The target was a Replication C family protein from Burkholderiales.

Target sequence: MTRTAGKTTSAPPRVVRLSHPFGLCQLFRPLPKDGSPRPVLNETYQYGELSLRFSAREALGVPEQTLLLALLELAQEQHRRRPSEHRLDQADRSEVGSLLWSSLHLQAEAGAIRELPPTLRLECSWSELHRRCGSASVGGSANDVRRESLARLCEVTVWERDGATHTVRSCRLVSWLVGDNQRVHVALNHRLAAALLSPGYAQVLLSERLTLPSHTAMLVHAFLSTCLGQGKSMSIGYETLVERLWPSTGTPPTASKRKRRLSDVTSAVRAIGRLESWKVQLAPTVAEVTRMKSSACASNGRPAARAEPREAREPMPAAREMTRPSHFALSTSSYGEQPFWQKLSSDKPLPRNDEASTTL

Starting binder sequence: MLTPEEALEKVKRLLSEFVDPDPEDEEMRPKVFVPQKSDGSFMIYIVRGGRVYVFFFRKLTDEELRKELRRAFGRR

Structure prediction before any mutation:
Amino acid sequence: MTRTAGKTTSAPPRVVRLSHPFGLCQLFRPLPKDGSPRPVLNETYQYGELSLRFSAREALGVPEQTLLLALLELAQEQHRRRPSEHRLDQADRSEVGSLLWSSLHLQAEAGAIRELPPTLRLECSWSELHRRCGSASVGGSANDVRRESLARLCEVTVWERDGATHTVRSCRLVSWLVGDNQRVHVALNHRLAAALLSPGYAQVLLSERLTLPSHTAMLVHAFLSTCLGQGKSMSIGYETLVERLWPSTGTPPTASKRKRRLSDVTSAVRAIGRLESWKVQLAPTVAEVTRMKSSACASNGRPAARAEPREAREPMPAAREMTRPSHFALSTSSYGEQPFWQKLSSDKPLPRNDEASTTL
Amino acid sequence: MLTPEEALEKVKRLLSEFVDPDPEDEEMRPKVFVPQKSDGSFMIYIVRGGRVYVFFFRKLTDEELRKELRRAFGRR
């Protein structure tokens, strides 16, 4: 009954793979603490010839970002353990899988899309979601809070316009349902799943994120984790971080509010500098940030195993349709056009020396 | 007011004055991501050499963009 002091369990590392567009875009922001209505989400981004628009009735905050990261962690773990059971595509005829798929995909213009990319699904209990989000809470009240955040994530619509083909389609950021015995089922947008299926992702260390003292620090941490690979450095201005976190509204903030936001950002960067994985030097207008190499992130980047024997043959048999990527997101080259995101993710920027960047 | 696509093209054009757009080392190939904020300002991200360069402009002009790119990439 009495706990012994100080022994760590050998828990696996909690490194989450996040695709760069979702880490760089302004989906998640500081929200009013006073219960005021959340602003509308409507954000547009250009990636080469691909345009992405994120729209929802409510902008997202830290609870939704933490939940999304927990869902990605779960999907990554479940896919590694049982790849065929957690893959989801339009041919899935299971009751749950077909419902998740149809709820995920809203619209595609006829004749412009041959086959929608496959994605990943996951399954868990509410208790597991609470735990992975850093909460010890259980029961109906905690479930209601988490259900509300999940609904907000699901309400996000991702509109894709391909300028080369002039095609438009839309899908949810996630889709979900609650099945028998309160099991939560989730499917990911295919661009979220791409970070789990192929190279070209950011690594977010969820365990250290959950120790941070403020929502602002958690938001800055996810952004810096997207910007910096292992062993890399950057210089970033506090004013730039403020503009990254608080989108412009048409009315400039008061001088007092701007000063508060700068203070919040400076405190956030200082808090991140206390983490073992980060070193931070605070100058008057900029922070110099270095992401230290981490054994947790190194382990995440490697194939987990020789626990599964490798096949003597390549894993792309003809029966699996060479038009679908089973291990890499190059199937679009079979279809001709590649989305800008896939072109960006297929580039291999090799780590180079630690040349310090200028500040802005 | 520029669209995100127009801004991305402007960034690619001006960036080529300071860095090789087609380097032998793929890590040194710049990759540009240009979101547009609702107030007409721009946050610009350039991924190169294992780093992300972050710029913010209240108004994106050739003169101001070239100035900041020269600061970040210009060894003259």

All structures were computed and every binding outcome is a prediction drawn from them, not a measurement.

## Mutant 1

Swapping binder Gly49 to Phe lowered predicted binding. The loop glycine had grazed target Lys232, whereas the ring found no stable partner and the binder shifted. The loop may have needed glycine's flexibility. The starting design remained the incumbent.

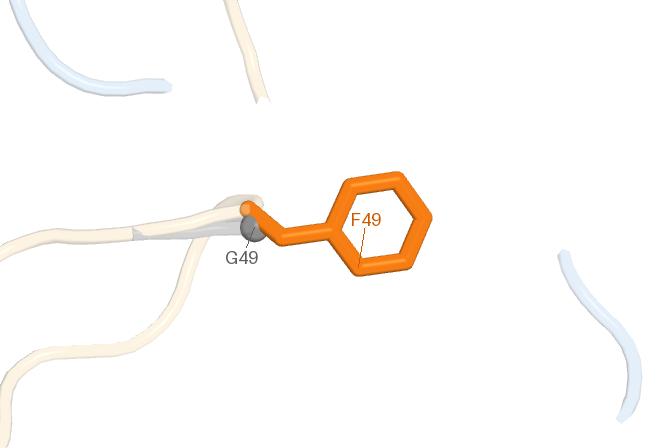
Gly49 to Phe, with the old binder overlaid on the new pose, the old side chain gray and the new orange; target residues, blue in close-ups, are too distant to appear. Throughout, dashed lines are the polar contacts of just the one model drawn; the text goes by what most predictions agree on, which may be fewer bonds.

## Mutant 2

The Glu68 to Lys variant brought neither gain nor loss in predicted binding and was not kept. Neither side chain engaged the target steadily from the second helix. The pose moved and binder Arg58 gained a hydrogen bond to target Ser248, without evident benefit.

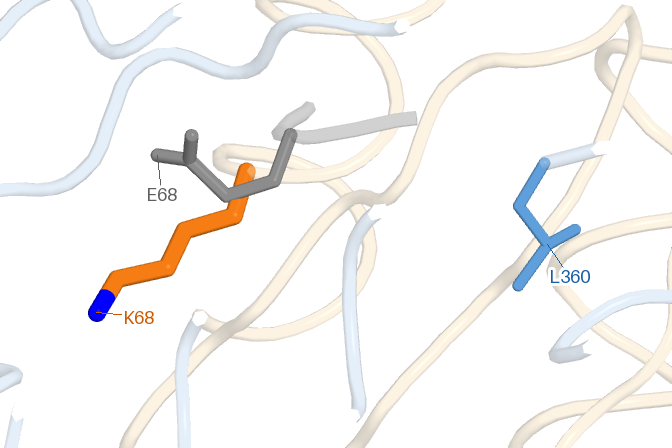
Glu68 to Lys, with target Leu360.

## Mutant 3

After Arg58 to Leu, predicted binding was far worse than the incumbent's, and the swap was rejected. This loop arginine had formed a salt bridge with target Glu243, and without it the binder could not be placed reliably. Leucine cannot pair with a carboxylate, so the bridge was probably an important anchor.

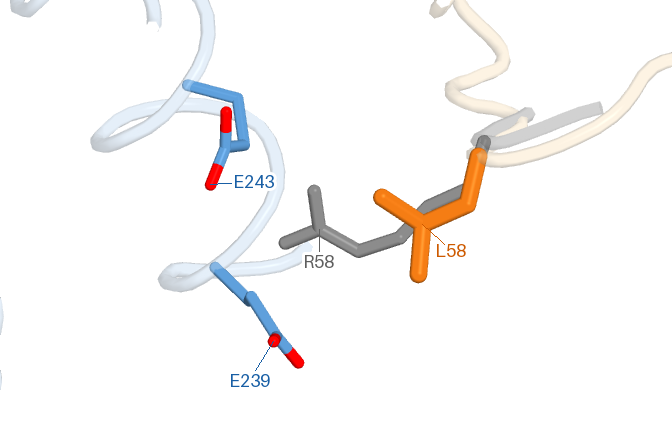
Arg58 to Leu, with target Glu239 and Glu243.

## Mutant 4

With Lys31 to Met and Arg71 to Ser, predicted binding fell sharply, and both were discarded. Neither original residue, in the first strand and second helix respectively, had held a steady target contact, yet the mutant yielded no trustworthy pose. The contacts did not explain this.

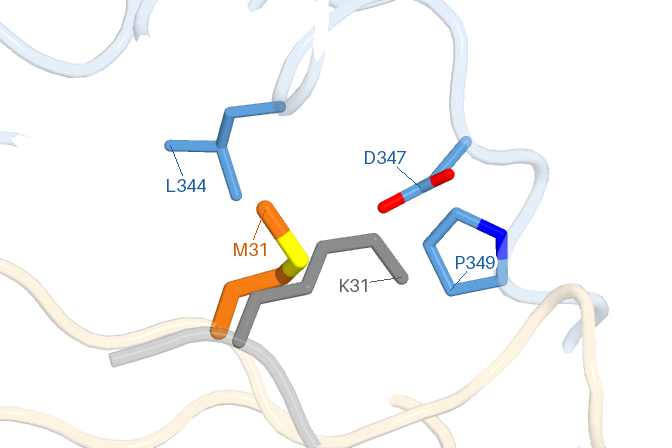
Lys31 to Met, overlaid on the earlier pose, with target Leu344, Asp347 and Pro349.

## Mutant 5

The variant combining Pro35 to Ala and Lys37 to Arg was predicted to bind better and became the incumbent. In the first strand, Ala35 rested on target Tyr45 as proline had. Arg37 kept lysine's salt bridge to target Glu243, packed against that residue and Ser248, and hydrogen-bonded to the backbone of target Trp246 instead of Glu243.

As the pose adjusted, binder Tyr45 and Gly50 bonded to the backbone of target Leu24 and Gly229, respectively. Binder Arg51 met target Met234, while binder Met43 left target Thr240. Arginine's broader charged group or alanine's freer backbone could have helped, but their effects were not separated.

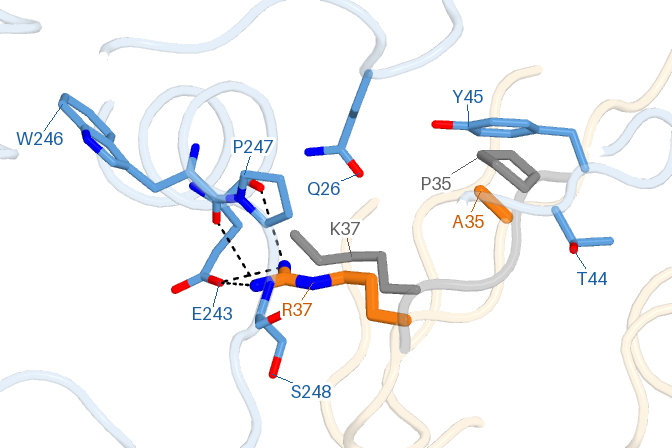
Pro35 to Ala and Lys37 to Arg, with target residues including Tyr45, Glu243, Trp246 and Ser248.

## Mutant 6

Predicted binding after Pro21 to Leu and Glu64 to Lys surpassed the incumbent's, and both were carried forward. Neither the loop position nor the helical one touched the target steadily, before or after. Binder Tyr45 gained packing against target Tyr45 in a shifted pose, suggesting an indirect benefit from either swap or both.

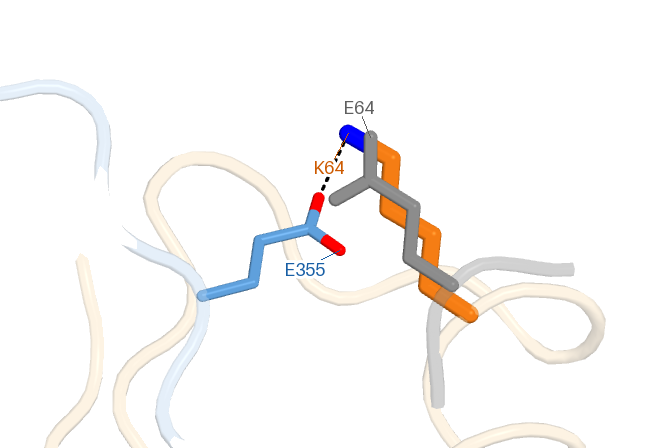
Glu64 to Lys, with target Glu355.

## Mutant 7

Val34 to Leu with Arg51 to His reduced predicted binding, so the incumbent stood. Val34 had paired backbone to backbone with target Gln46, which leucine only brushed. In the third strand, Arg51 had bonded to the backbone of target Ser233 and lain against Met234; the shorter histidine merely grazed Ser233.

Binder Glu5, Tyr45 and Gly49 also lost contacts with target Gln46, Tyr45 and Lys232, respectively. Losing valine's strand preference or arginine's reach might account for the decline.

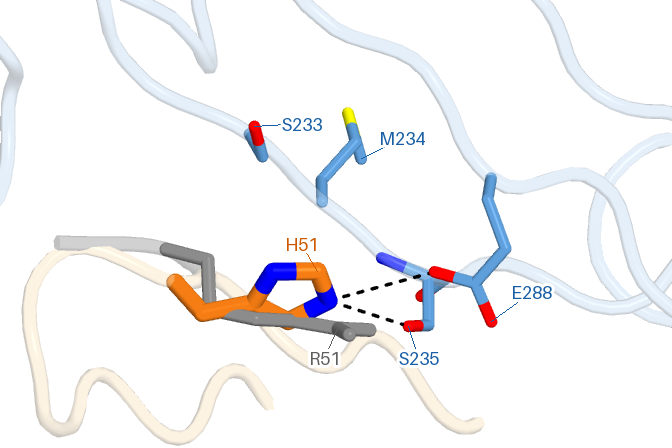
Arg51 to His, with the old binder overlaid on the new pose, beside target Ser233, Met234, Ser235 and Glu288.

## Mutant 8

The Ser38 to Thr and Phe56 to Leu variant was predicted to match the incumbent and was not adopted. In the loop, Thr38 kept the hydrogen bond to the backbone of target Ser248, trading the bond to its side chain for packing on Ser248 and Thr249. In the third strand, Leu56 covered target Glu243 as phenylalanine had, suggesting that aromaticity was dispensable. Binder Met43 gained contact with target Glu243, while the two Tyr45 residues parted.

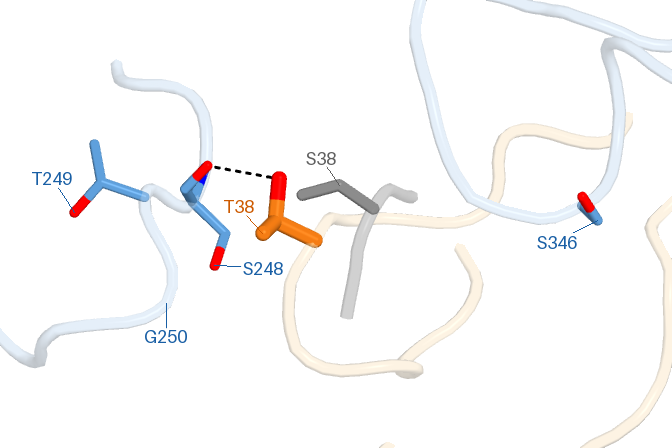
Ser38 to Thr, with target Ser248, Thr249, Gly250 and Ser346.

## Mutant 9

Predicted binding after Lys64 to Gln was on par with the incumbent's, and lysine was retained. Neither residue made a lasting target contact, although the pose shifted. A positive charge therefore seemed unnecessary at this helical position.

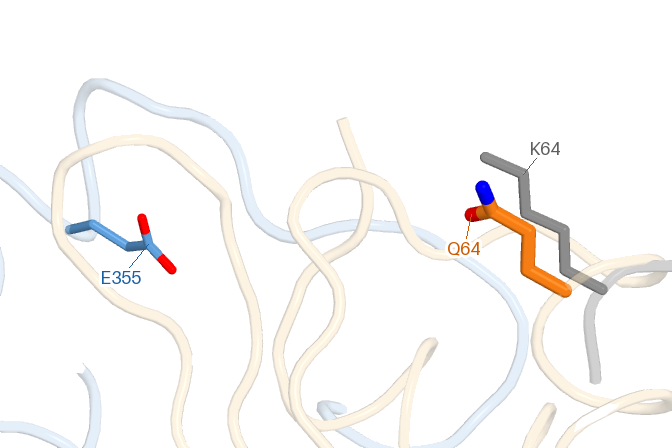
Lys64 to Gln, with target Glu355.

## Mutant 10

Phe55 to Leu with Lys64 to Glu caused a large drop in predicted binding, and neither was kept. Both positions lacked steady target contacts throughout, but binder Phe33 lost its packing on target Tyr45, while binder Met43 met target Glu243. A smaller residue at 55 may have loosened the binder's fold, or the restored negative charge at 64 may have been unfavorable.

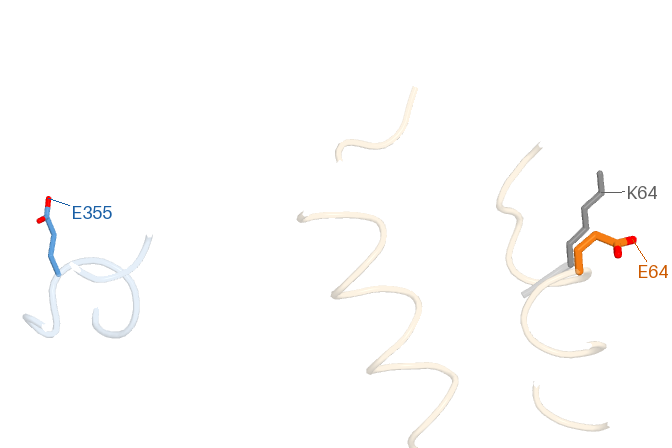
Lys64 to Glu, with target Glu355.

## Mutant 11

The Phe55 to Tyr variant improved predicted binding and replaced the incumbent. Neither ring contacted the target steadily from the third strand, so the added hydroxyl presumably acted by reseating the binder.

Binder Pro4 now packed on target Thr44, and binder Glu27 formed a salt bridge with target Lys232. Binder Ser38 exchanged its bond to the backbone of target Ser248 for backbone pairing with target Asn42, extending the pairing between strands. Binder Lys31 and Arg37 lost packing on target Tyr47 and Glu243, respectively.

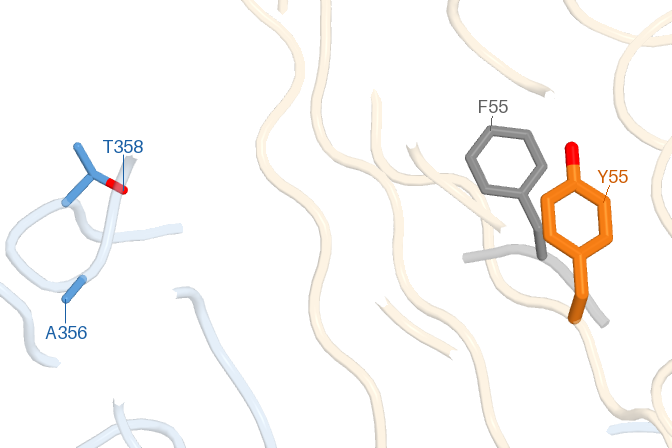
Phe55 to Tyr, with target Ala356 and Thr358.

## Mutant 12

After Lys12 to Arg and Phe56 to Trp, predicted binding was weaker than the incumbent's, and the pair was dropped. Position 12, in the first helix, had no stable target partner with either residue. Trp56 still lay against target Glu243, but binder Arg58 lost its salt bridge to that glutamate. The larger ring may have crowded it out, although this swap was not tested alone.

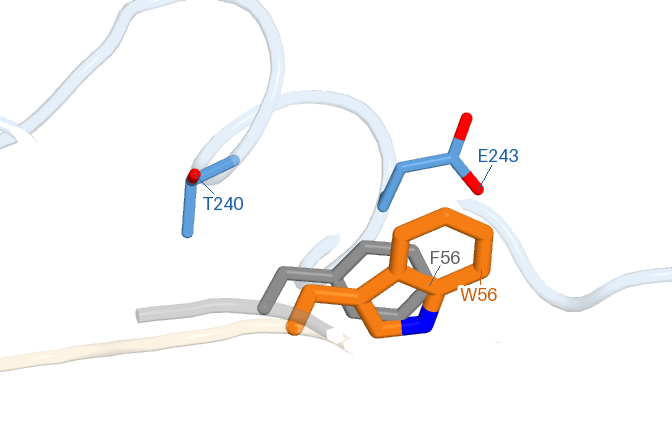
Phe56 to Trp, with target Thr240 and Glu243.

## Mutant 13

With Val32 to Glu and Ser38 to Gln, predicted binding declined and the incumbent stayed. Val32 had lightly touched target Gln46 and Tyr47 from the first strand; glutamate brushed only Tyr47. Gln38 packed on target Asn42 but lacked serine's backbone bond to it. Binder Val34 gained packing on target Gln46, while binder Phe33 left target Leu24. Either swap could have disturbed the strand's alignment.

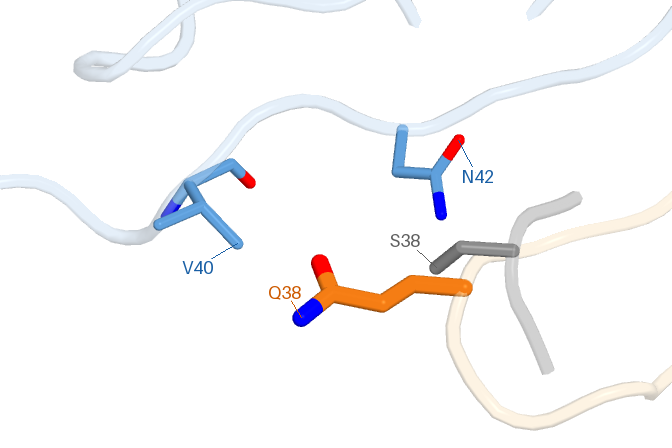
Ser38 to Gln, with target Val40 and Asn42.

## Mutant 14

The Phe33 to Glu and Arg37 to Ala variant was predicted to bind far worse and was rejected. Glu33 kept phenylalanine's contacts with target Leu24, Tyr45 and Tyr47 and added a hydrogen bond to that Tyr45, but it put a charge on a largely hydrophobic patch, probably at a cost. Ala37 lost arginine's packing on target Glu43 and its bond to the backbone of target Glu243, only skimming target Gln26, Asn42 and Glu43. Both changes plausibly contributed.

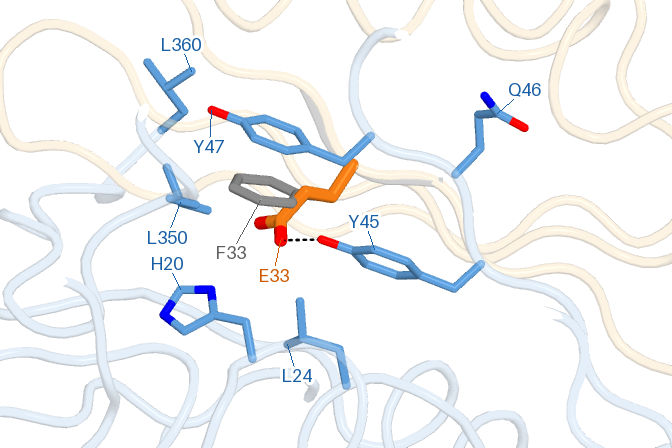
Phe33 to Glu, with target residues including Leu24, Tyr45 and Tyr47.

## Mutant 15

Predicted binding after Lys12 to Arg and Val47 to Trp was comparable to the incumbent's, and neither was adopted. Position 12 again made no steady contact. In the second strand, Trp47 reached the target where valine had not, packing on Leu24 and bonding to the backbone of Cys227. These extra contacts brought the pair no net advantage.

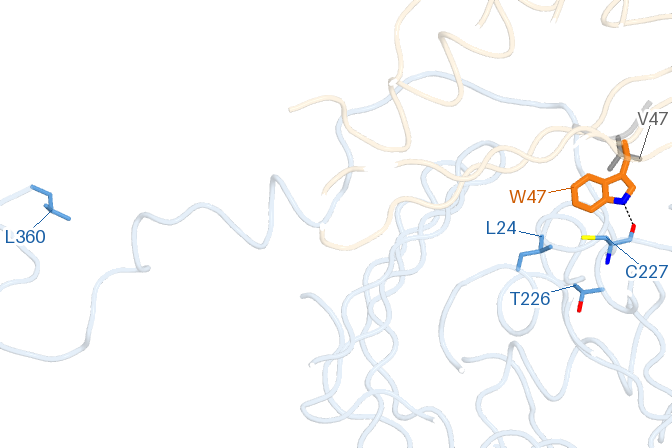
Val47 to Trp, with target Leu24, Thr226, Cys227 and Leu360.

## Mutant 16

Val32 to Ile left predicted binding essentially unchanged, so valine stayed. Both branched side chains only grazed target Gln46 and Tyr47, and the extra carbon apparently found nothing to fill.

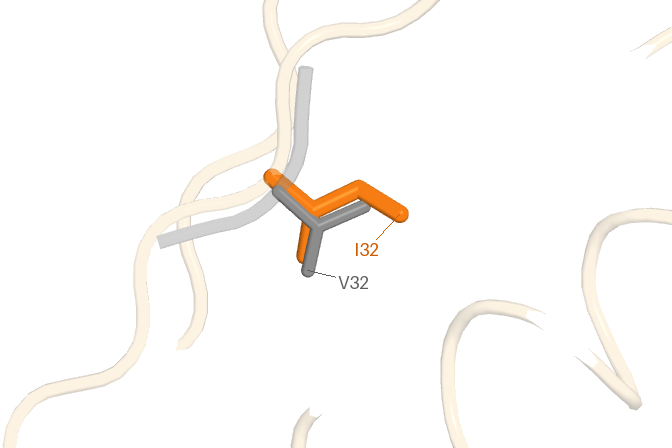
Val32 to Ile, with no target residue near enough to be shown.

## Mutant 17

The Glu9 to Pro and Asp39 to Asn variant was predicted to bind much more weakly and was discarded. Position 9 had no steady target contact in either form, but proline may have distorted the first helix. In the loop, Asn39 only brushed target Ser248, against which aspartate had packed. The pose shifted, and a new salt bridge between binder Glu5 and target Arg161 did not compensate.

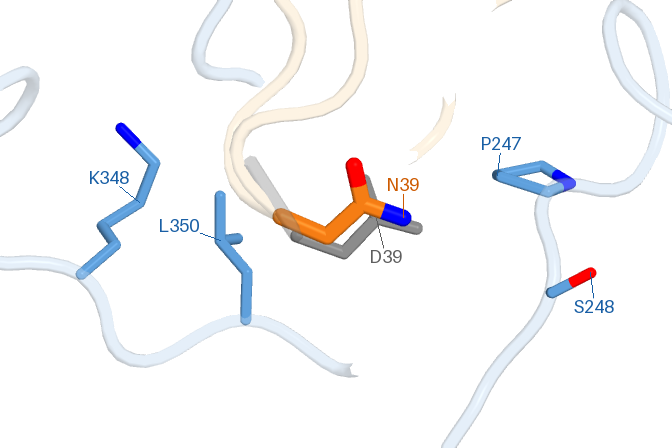
Asp39 to Asn, with target Pro247, Ser248, Lys348 and Leu350.

## Final design and target preferences

Mutant 11 was the best overall, with a confidently modeled interface and far better predicted binding than the start. It carried Pro21 to Leu, Pro35 to Ala, Lys37 to Arg, Phe55 to Tyr and Glu64 to Lys.

Final binder sequence: MLTPEEALEKVKRLLSEFVDLDPEDEEMRPKVFVAQRSDGSFMIYIVRGGRVYVYFFRKLTDEKLRKELRRAFGRR

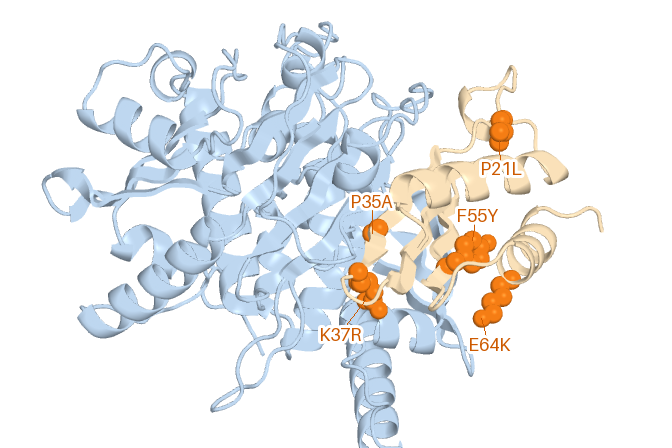
The final complex, with the target pale blue, the binder pale orange and side chains that differ from the start as orange spheres.

The predictions favored a binder strand whose Val34, Gln36 and Ser38 paired through the backbone with target Gln46, Thr44 and Asn42. Hydrophobic side chains lay alongside: binder Phe33 on target Leu24, Tyr45 and Tyr47, binder Tyr45 on target Leu24 and Phe223, and binder Val52 and Val54 across target Cys227, Leu228, Met234 and Ile236.

Around target Glu243, the favored binder had Arg58 for the salt bridge, Arg37 for a backbone bond, and a moderately sized hydrophobe at 56. Binder Arg51 and Glu27 complemented target Glu288 and Lys232. Without steady target contact, tyrosine was preferred at binder position 55, and lysine or glutamine served at 64.

The predictions argued most directly against leucine at binder position 58 and phenylalanine at 49. Less certainly, because the swaps came in pairs, they disfavored acidic residues at 32, 33 or 64, shorter side chains at 37, 51 or 55, bulk at 38 or 56, and proline within the first helix.